A tryptophan at the end of a β-strand, beside a short helix, is the most distinctive residue of this site on a lectin from Sordariales. The strand offers backbone hydrogen bonds to a partner, and nearby lie a cluster of arginines and a loop carrying aspartates. The binder is a minibinder of 65 residues. All structures and effects on binding described here come from computation, not experiment.

Target sequence: MTYTLQLRVINDTPDVIALVEQTCWSGAGTIWSATNDATQTHFPDTQIHQLQMDGSGSSGMLRFRASSSGTRFAVAVGVHNYKRWCDVQVDLADDQPLTRLHGAYYAEGDPKNAALWAQASEAAGTEAQSGRQVRVAFYKSEGERLLAVVTYA

Starting binder sequence: MKREEIRELFKKHELPLDDDDEIEDFVNQIKSDGVKRYYKEYPNGMKSTRFLTEEQFEELKEIIE

The two are predicted to dock like this:
Amino acid sequence: MTYTLQLRVINDTPDVIALVEQTCWSGAGTIWSATNDATQTHFPDTQIHQLQMDGSGSSGMLRFRASSSGTRFAVAVGVHNYKRWCDVQVDLADDQPLTRLHGAYYAEGDPKNAALWAQASEAAGTEAQSGRQVRVAFYKSEGERLLAVVTYA
Amino acid sequence: MKREEIRELFKKHELPLDDDDEIEDFVNQIKSDGVKRYYKEYPNGMKSTRFLTEEQFEELKEIIE
Repeated sequence: MTYTLQLRVINDTPDVIALVEQTCWSGAGTIWSATNDATQTHFPDTQIHQLQMDGSGSSGMLRFRASSSGTRFAVAVGVHNYKRWCDVQVDLADDQPLTRLHGAYYAEGDPKNAALWAQASEAAGTEAQSGRQVRVAFYKSEGERLLAVVTYA
Repeated sequence: MKREEIRELFKKHELPLDDDDEIEDFVNQIKSDGVKRYYKEYPNGMKSTRFLTEEQFEELKEIIE
């Protein structure tokens, strides 16, 4: 059973955010694509991504950098035990690759594993210096066709 | 190939590619495709794409060309 997830990213700040890294877990058919060309390194407005997942137990992450503050944040979305889940991480260190952050959700004994089972339909984090919030929320949270929106405000 | 310069550039730009094969693969992708990104598949099934800024891409091109 395949799942599709449309992820809209809305930047509601005067800053610019750029997509710097993306990861997919884990099957061959689990992959990110963008509705518009994904080669852009920043967008201050709205960008649409599609995550195709080739089964439950699949997920994807996107990492962004804010140009003014230089901070990095990441969002995670996926399906675990036939339910969607999501998470947000803010104030990320520059030297921490997204593969490690993503892998932590599936690492035995890691505290991040709890997010798979919480199966939240929304998550948020607040950047310590800027006070800005990264929020992800599902608007279509059931079935095989999912819709989520990331808001940076 | 100037592996040590490439390795130091990767560290500088937060591209932690320590394995010489990984560095060579990255360089070959840039040379062959001309794209500002690096894609890798891992044995555990993870797939990663890193997007280079224009500045990072130009800096790297000077070393590998």

Initially, the binder's second strand pairs with the target's through backbone hydrogen bonds, from binder Lys47, Thr49 and Phe51 to target Cys24, Gln22 and Val20 respectively. Binder Met46 rests against the tryptophan, target Trp25. Each candidate introduces substitutions into the reference, meaning the best binder so far, and is compared with it.

## Candidate 1: positions 44 and 46

N44I+M46T gives a large predicted loss. In the binder's loop, Ile44 touches target Trp25 as asparagine did. On the second strand, however, Met46 reached target Thr23, Trp25, Thr99 and His102, whereas threonine retains only Trp25. The shorter side chain probably cannot span the gap between the target's strand and helix.

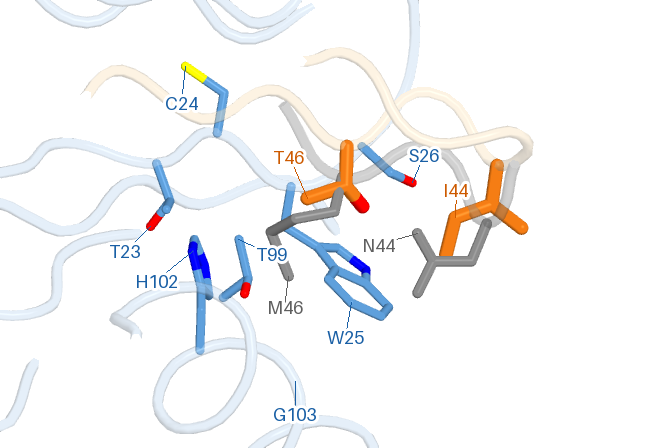
M46T and N44I near target Thr23, Trp25, Thr99 and His102, with old side chains gray, new ones orange and target residues blue. Dashes in these pictures mark polar contacts in a single prediction; only those that persist from model to model count as bonds in the text.

## Candidate 2: positions 42, 45 and 53

Y42L+G45A+T53I is far inferior by the score. Previously, Tyr42 on the binder's first strand lay against target Thr99, while binder Gly45 grazed target Cys24 and Ser26, and binder Thr53 grazed target Thr41. The candidate cannot be placed reliably on the target, so its contacts cannot identify the cause.

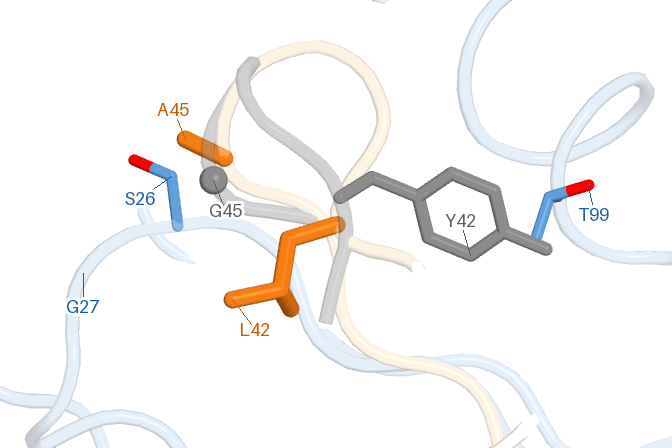
G45A and Y42L beside target Ser26, Gly27 and Thr99.

## Candidate 3: positions 49 and 50

T49I+R50K leaves the prediction essentially unchanged, and the reference stands. Binder Ile49 keeps the backbone bond and packing with target Gln22, and binder Lys50 preserves the salt bridge to target Glu21. Both look like conservative exchanges on the paired strand, although binder Phe51 loses touch with that glutamate.

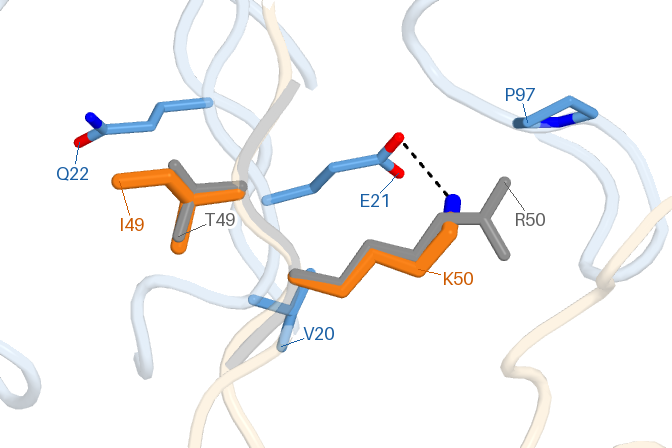
T49I and R50K with target Val20, Glu21 and Gln22.

## Candidate 4: positions 13 and 37

H13Y+R37Y yields a predicted gain and becomes the reference. Position 13, in the binder's first helix, has no stable target contact before or after. On its first strand, Arg37 brushed target Thr39, and tyrosine makes no lasting contact. The interface does not explain the gain.

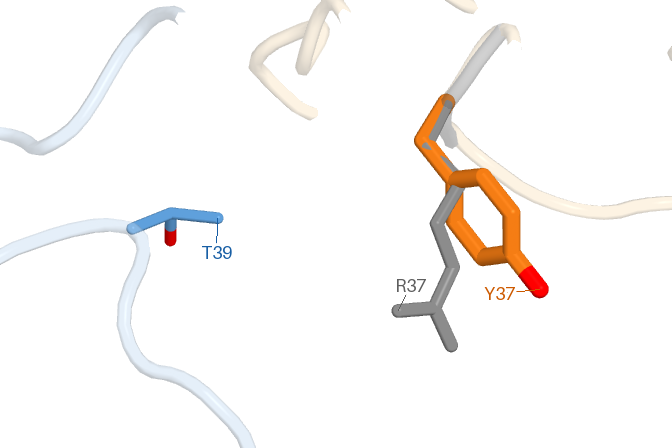
R37Y shown with target Thr39.

## Candidate 5: positions 16, 45 and 49

By the score, P16E+G45L+T49Y is inferior. The binder's loop residue Pro16 lay along target Asp95, Gln96 and Pro97; glutamate loses Gln96 and brings negative charge to an already acidic loop, a plausible cost. Binder Leu45 only skims target Cys24, Ser26 and Gly27, and binder Tyr49 retains the contacts with target Gln22.

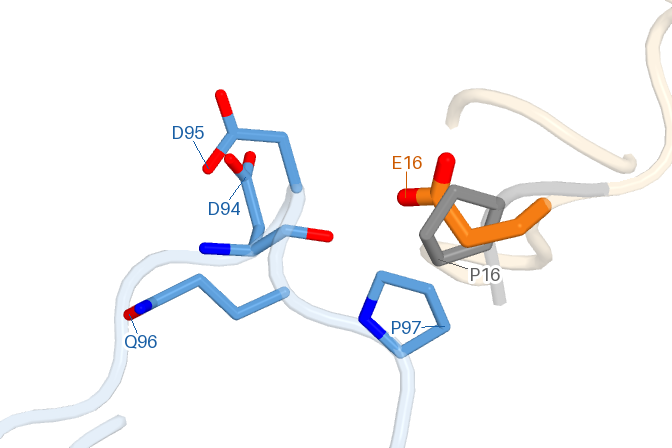
P16E beside the target loop from Asp94 to Pro97.

## Candidate 6: positions 21 and 53

D21E+T53M makes no appreciable difference to the score and is not retained. Neither position 21, in the binder's second helix, nor position 53, in a loop, engages the target consistently with either side chain.

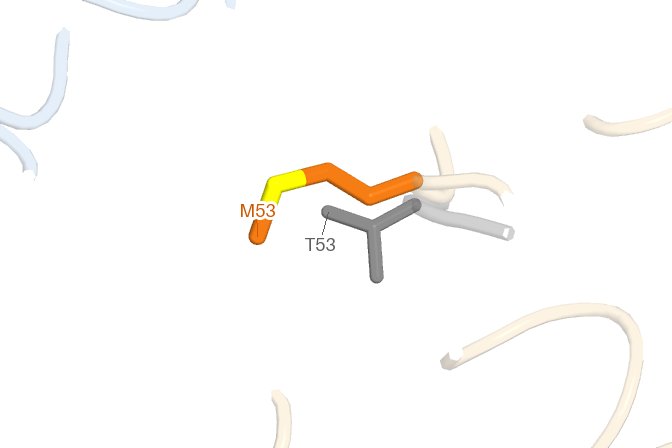
T53M, with no target residue near enough to be drawn.

## Candidate 7: positions 46 and 50

With M46I+R50Y, the prediction stays about level, and the reference is kept. Unlike threonine, binder Ile46 preserves methionine's contacts with target Thr23, Trp25, Thr99 and His102, suggesting that nonpolar bulk matters here. Binder Tyr50 packs against target Glu21, as arginine did, and hydrogen-bonds to it. Elsewhere, binder Pro16 loses target Asp95, and binder Asn44 loses target Trp25.

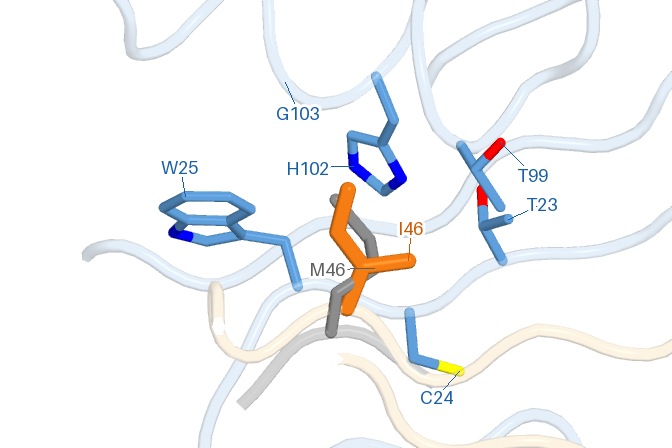
M46I among target Thr23, Trp25, Thr99 and His102.

## Candidate 8: positions 44 and 45

A large predicted loss follows N44A+G45E. Binder Ala44 still meets target Trp25, binder Glu45 presses on target Ser26, which glycine only grazed, and binder Ser48 gains a hydrogen bond to target Glu21. These contacts do not account for the loss. Asparagine and glycine often favor tight turns, so the entry into the binder's second strand may be strained.

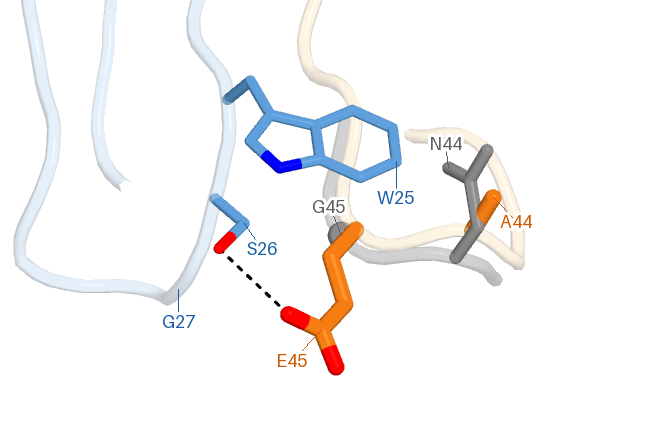
G45E and N44A near target Trp25, Ser26 and Gly27.

## Candidate 9: positions 15 and 47

L15N+K47R is superior by the score and is carried forward. In the binder's loop, Leu15 scarcely reached target Val20; asparagine hydrogen-bonds to that residue's backbone and to target Arg63. Binder Arg47 keeps lysine's bonds to the backbone of target Cys24, Gly27 and Thr30, but not the Ala28 bond or Cys24 packing. Binder Pro16 loses target Pro97. The new polar contacts may explain the gain, but neither substitution is tested alone.

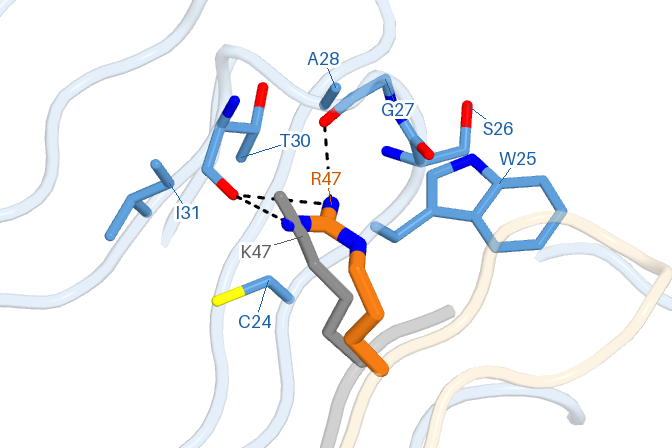
K47R beside target Cys24, Gly27, Ala28 and Thr30.

## Candidate 10: positions 51 and 53

F51W+T53M brings a predicted loss. Binder Phe51 covered the target strand from Leu19 to Gln22. Tryptophan keeps the backbone bond to target Val20 but trades packing there for target Thr39, perhaps because the larger ring sits differently. Binder Met53 merely grazes target Ala18 and Arg65. Binder Asp18 gains target Pro97 and Thr99, while binder Glu14 stops packing against target Asp94.

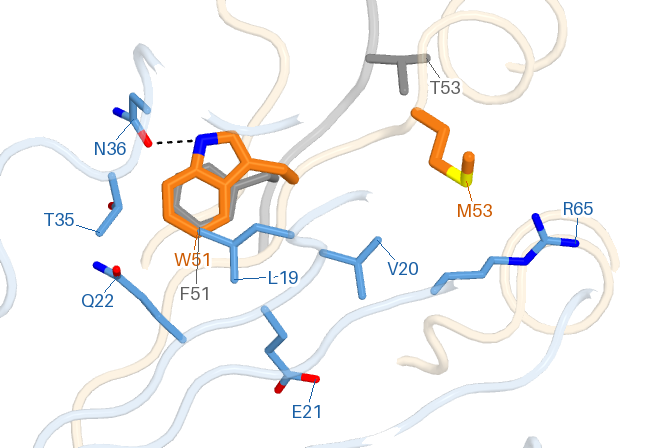
F51W and T53M with target Leu19, Val20, Gln22 and Arg65.

## Candidate 11: positions 14 and 46

E14L+M46E proves far inferior by the score. In the binder's loop, Glu14 formed salt bridges with target Arg65 and Arg72 and a backbone hydrogen bond to target Arg63; leucine keeps none of these. Binder Glu46 loses target Thr23 and His102 and puts a charge where methionine packed. Either change could be costly, and new contacts from binder Lys12 and Asn15 evidently do not compensate.

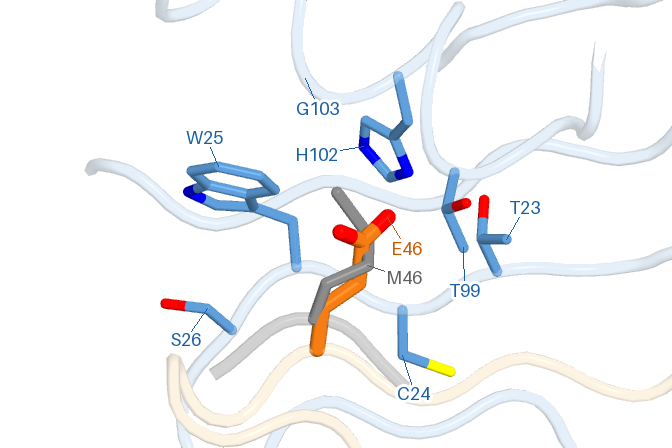
M46E near target Thr23, Trp25, Thr99 and His102.

## Candidate 12: positions 44 and 49

The score places N44R+T49S below the reference. Binder Arg44 still touches target Trp25, and binder Ser49 still pairs with target Gln22, so the contacts offer no explanation. Serine favors strands less than threonine does, and removing asparagine may again disturb the turn.

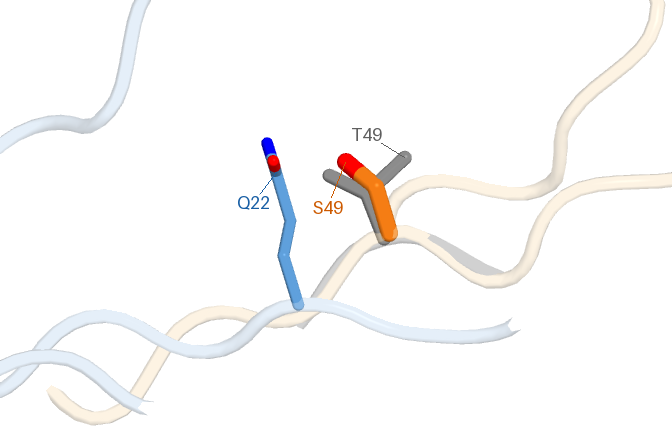
T49S opposite target Gln22.

## Candidate 13: positions 49 and 51

T49I+F51W produces a large predicted loss. Binder Ile49 retains its contacts with target Gln22, and binder Trp51 keeps those of phenylalanine while adding target Thr39. Binder Asn15, however, loses its bond to the backbone of target Val20. As isoleucine was tolerated earlier, the larger ring is the likelier cause, possibly by shifting the neighboring binder loop.

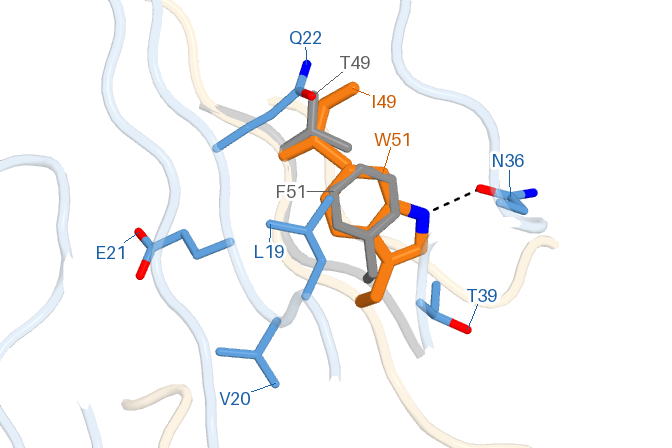
F51W and T49I along target Leu19 to Gln22, with Asn36 and Thr39.

## Candidate 14: positions 50, 51 and 53

R50K+F51W+T53M is inferior by the score, despite added contacts. Binder Lys50 forms a salt bridge with target Glu21, Trp51 extends to target Thr35 and Asn36, and Met53 settles on target Val20 and Arg65. Binder Pro16 and Asp18 also gain contacts. Yet binder Asn15 loses its bonds to target Val20 and Arg63, which may outweigh the extra packing.

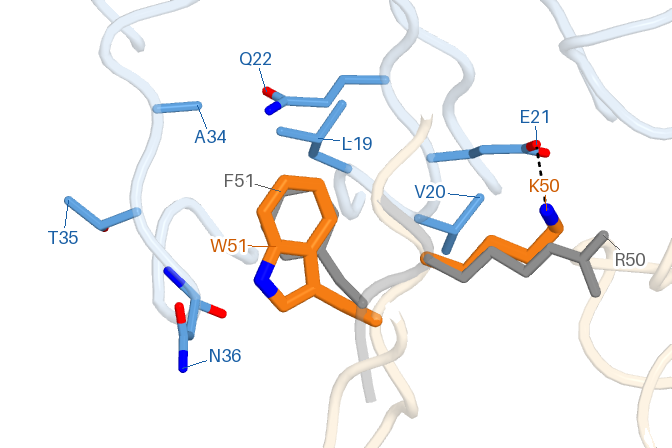
F51W and R50K with target Leu19 to Gln22, Thr35 and Asn36.

## Candidate 15: positions 47 and 51

For R47H+F51E, the predicted loss is large. Binder His47 keeps arginine's hydrogen bonds and adds packing against target Cys24 and Ile31. Binder Glu51, in contrast, loses the backbone bond to target Val20 and nearly all of phenylalanine's packing. The binder shifts, and its Asn15 releases target Val20 and Arg63. A carboxylate probably cannot replace a ring on this partly hydrophobic surface.

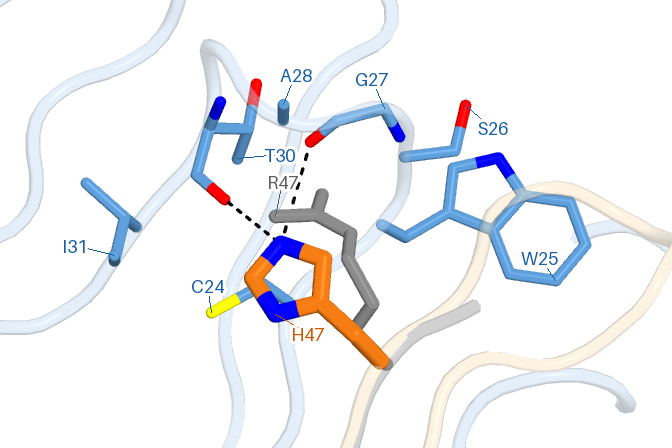
R47H beside target Cys24, Gly27, Thr30 and Ile31.

## Candidate 16: positions 14, 49 and 51

E14G+T49I+F51W delivers a predicted gain and becomes the reference. It differs from candidate 13 only by E14G, which therefore accounts for the reversal in this background. Binder Gly14 gives up the salt bridges but keeps the backbone bond to target Arg63, and no longer places a negative charge near target Asp94.

The backbone of binder Lys11 and Lys12 now bonds to target Arg72 and Arg65 respectively, suggesting that glycine lets the helix end approach more closely. Binder Ile49 keeps its contacts and Trp51 gains a hydrogen bond to target Gln22, while binder Asn15 loses its bond to target Arg63.

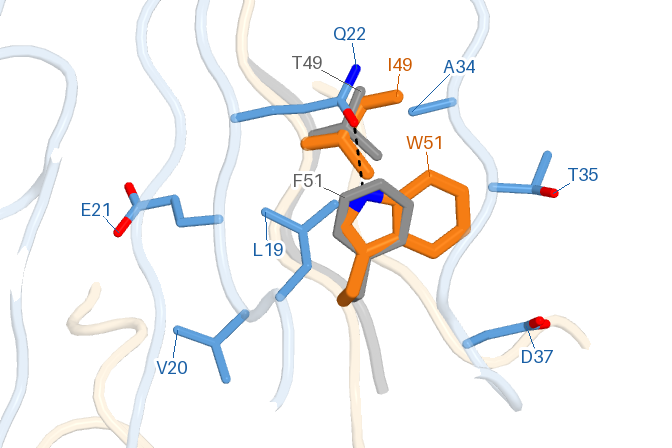
F51W and T49I against target Leu19, Val20, Glu21 and Gln22.

## Candidate 17: positions 11 and 50

K11E+R50L scores far below the reference. In the binder's first helix, Glu11 loses the backbone bond to target Arg72 and hardly touches target Asp94, which may repel it. Binder Leu50 cannot form arginine's salt bridge with target Glu21, and binder Lys12 loses its bond to target Arg65. Both substitutions remove positive charge near a target carboxylate, and their effects cannot be separated.

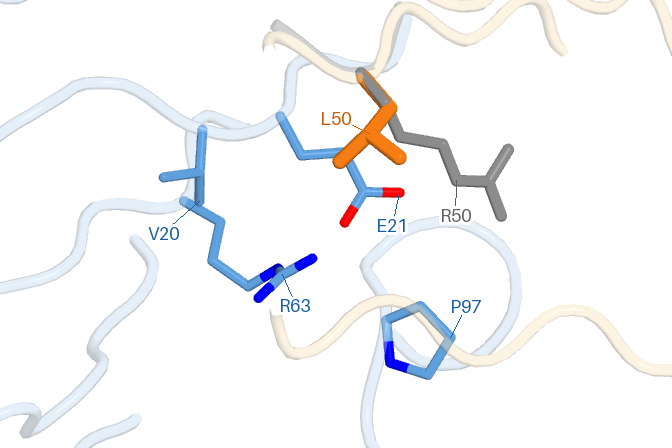
R50L near target Val20, Glu21 and Arg63.

## Candidate 18: positions 11 and 16

K11F+P16Q incurs a large predicted loss. Binder Phe11 keeps lysine's contacts with target Arg72 and Asp94. Binder Gln16 loses target Asp95 but reaches target Arg63 and bonds to the backbone of target Asp94. Meanwhile, binder Lys12, Asn15 and Trp51 lose contacts with target Arg72, Val20 and Gln22 respectively. Proline's rigidity may have held this region in place.

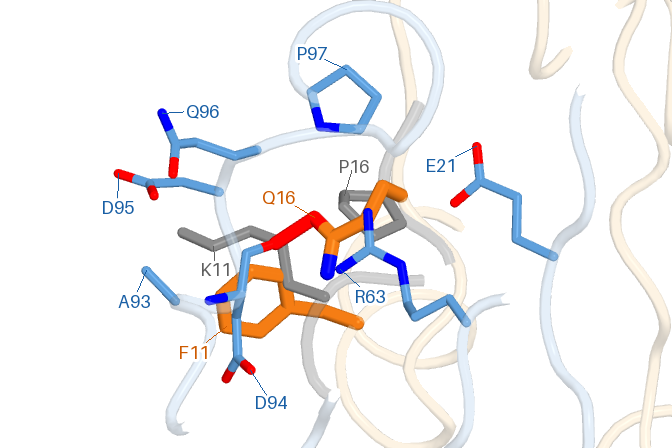
P16Q and K11F with target Arg63 and Asp94 to Pro97.

## Candidate 19: positions 15 and 16

N15Y+P16Y is far inferior by the score. Binder Tyr15 packs against target Val20 as asparagine did, but binder Tyr16 loses proline's contacts with target Asp94 and Gln96. The backbone bonds from binder Lys11 to target Arg72 and from binder Lys12 to target Arg65 also disappear. Adjacent bulky rings plausibly push the helix end away.

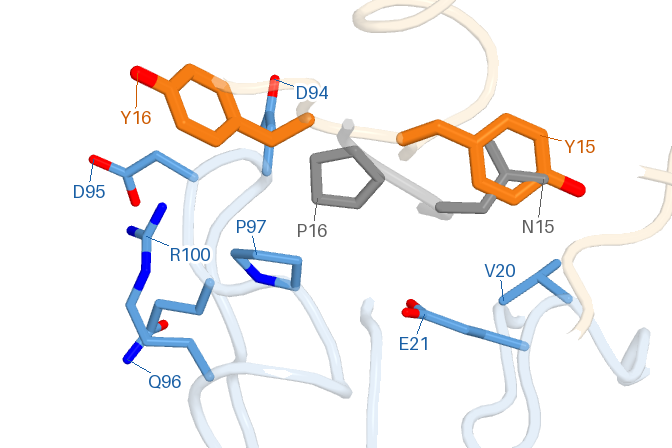
P16Y and N15Y near target Val20 and Asp94 to Pro97.

## What the target favors

Candidate 16 is the best design, far superior to the start by the score, with a confidently predicted interface. It carries H13Y+E14G+L15N+R37Y+K47R+T49I+F51W.

Final binder sequence: MKREEIRELFKKYGNPLDDDDEIEDFVNQIKSDGVKYYYKEYPNGMRSIRWLTEEQFEELKEIIE

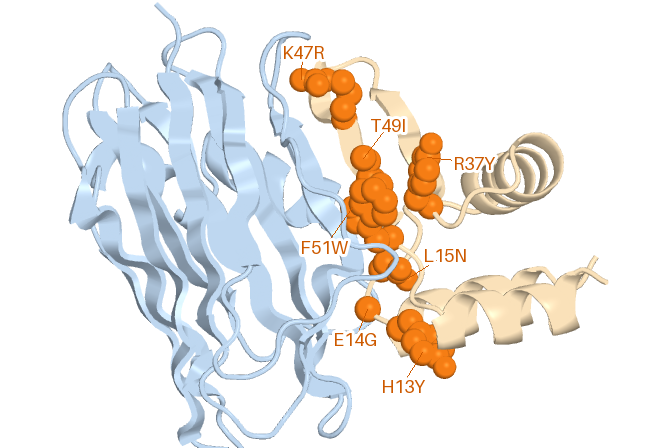
The final complex, with the target pale blue, the binder pale orange and side chains that differ from the start as orange spheres.

The predictions favor a binder strand paired with target Val20, Gln22 and Cys24 through positions 51, 49 and 47. Along it, binder position 46 suits methionine or isoleucine, bridging target Trp25 and the helix bearing Thr99 and His102. Position 47 suits arginine or lysine, bonding to the target's loop backbone, and position 49 accepts threonine or isoleucine. Position 50 favors a hydrogen-bond donor for target Glu21: arginine, lysine or tyrosine. Position 51 favors an aromatic ring, although tryptophan accompanies a predicted gain only alongside Gly14.

At the end of the binder's first helix, the predictions favor Lys11, Gly14, Asn15 and Pro16, with backbone bonds to target Arg63, Arg65 and Arg72 and proline against the Asp94 to Pro97 loop. Every candidate replacing binder Tyr42, Asn44, Gly45 or Pro16 is inferior, though none changes these alone. The predictions also argue against acidic side chains at binder positions 11, 16, 46 and 51, threonine at 46, leucine at 50, and added bulk that gains packing at the expense of neighboring hydrogen bonds.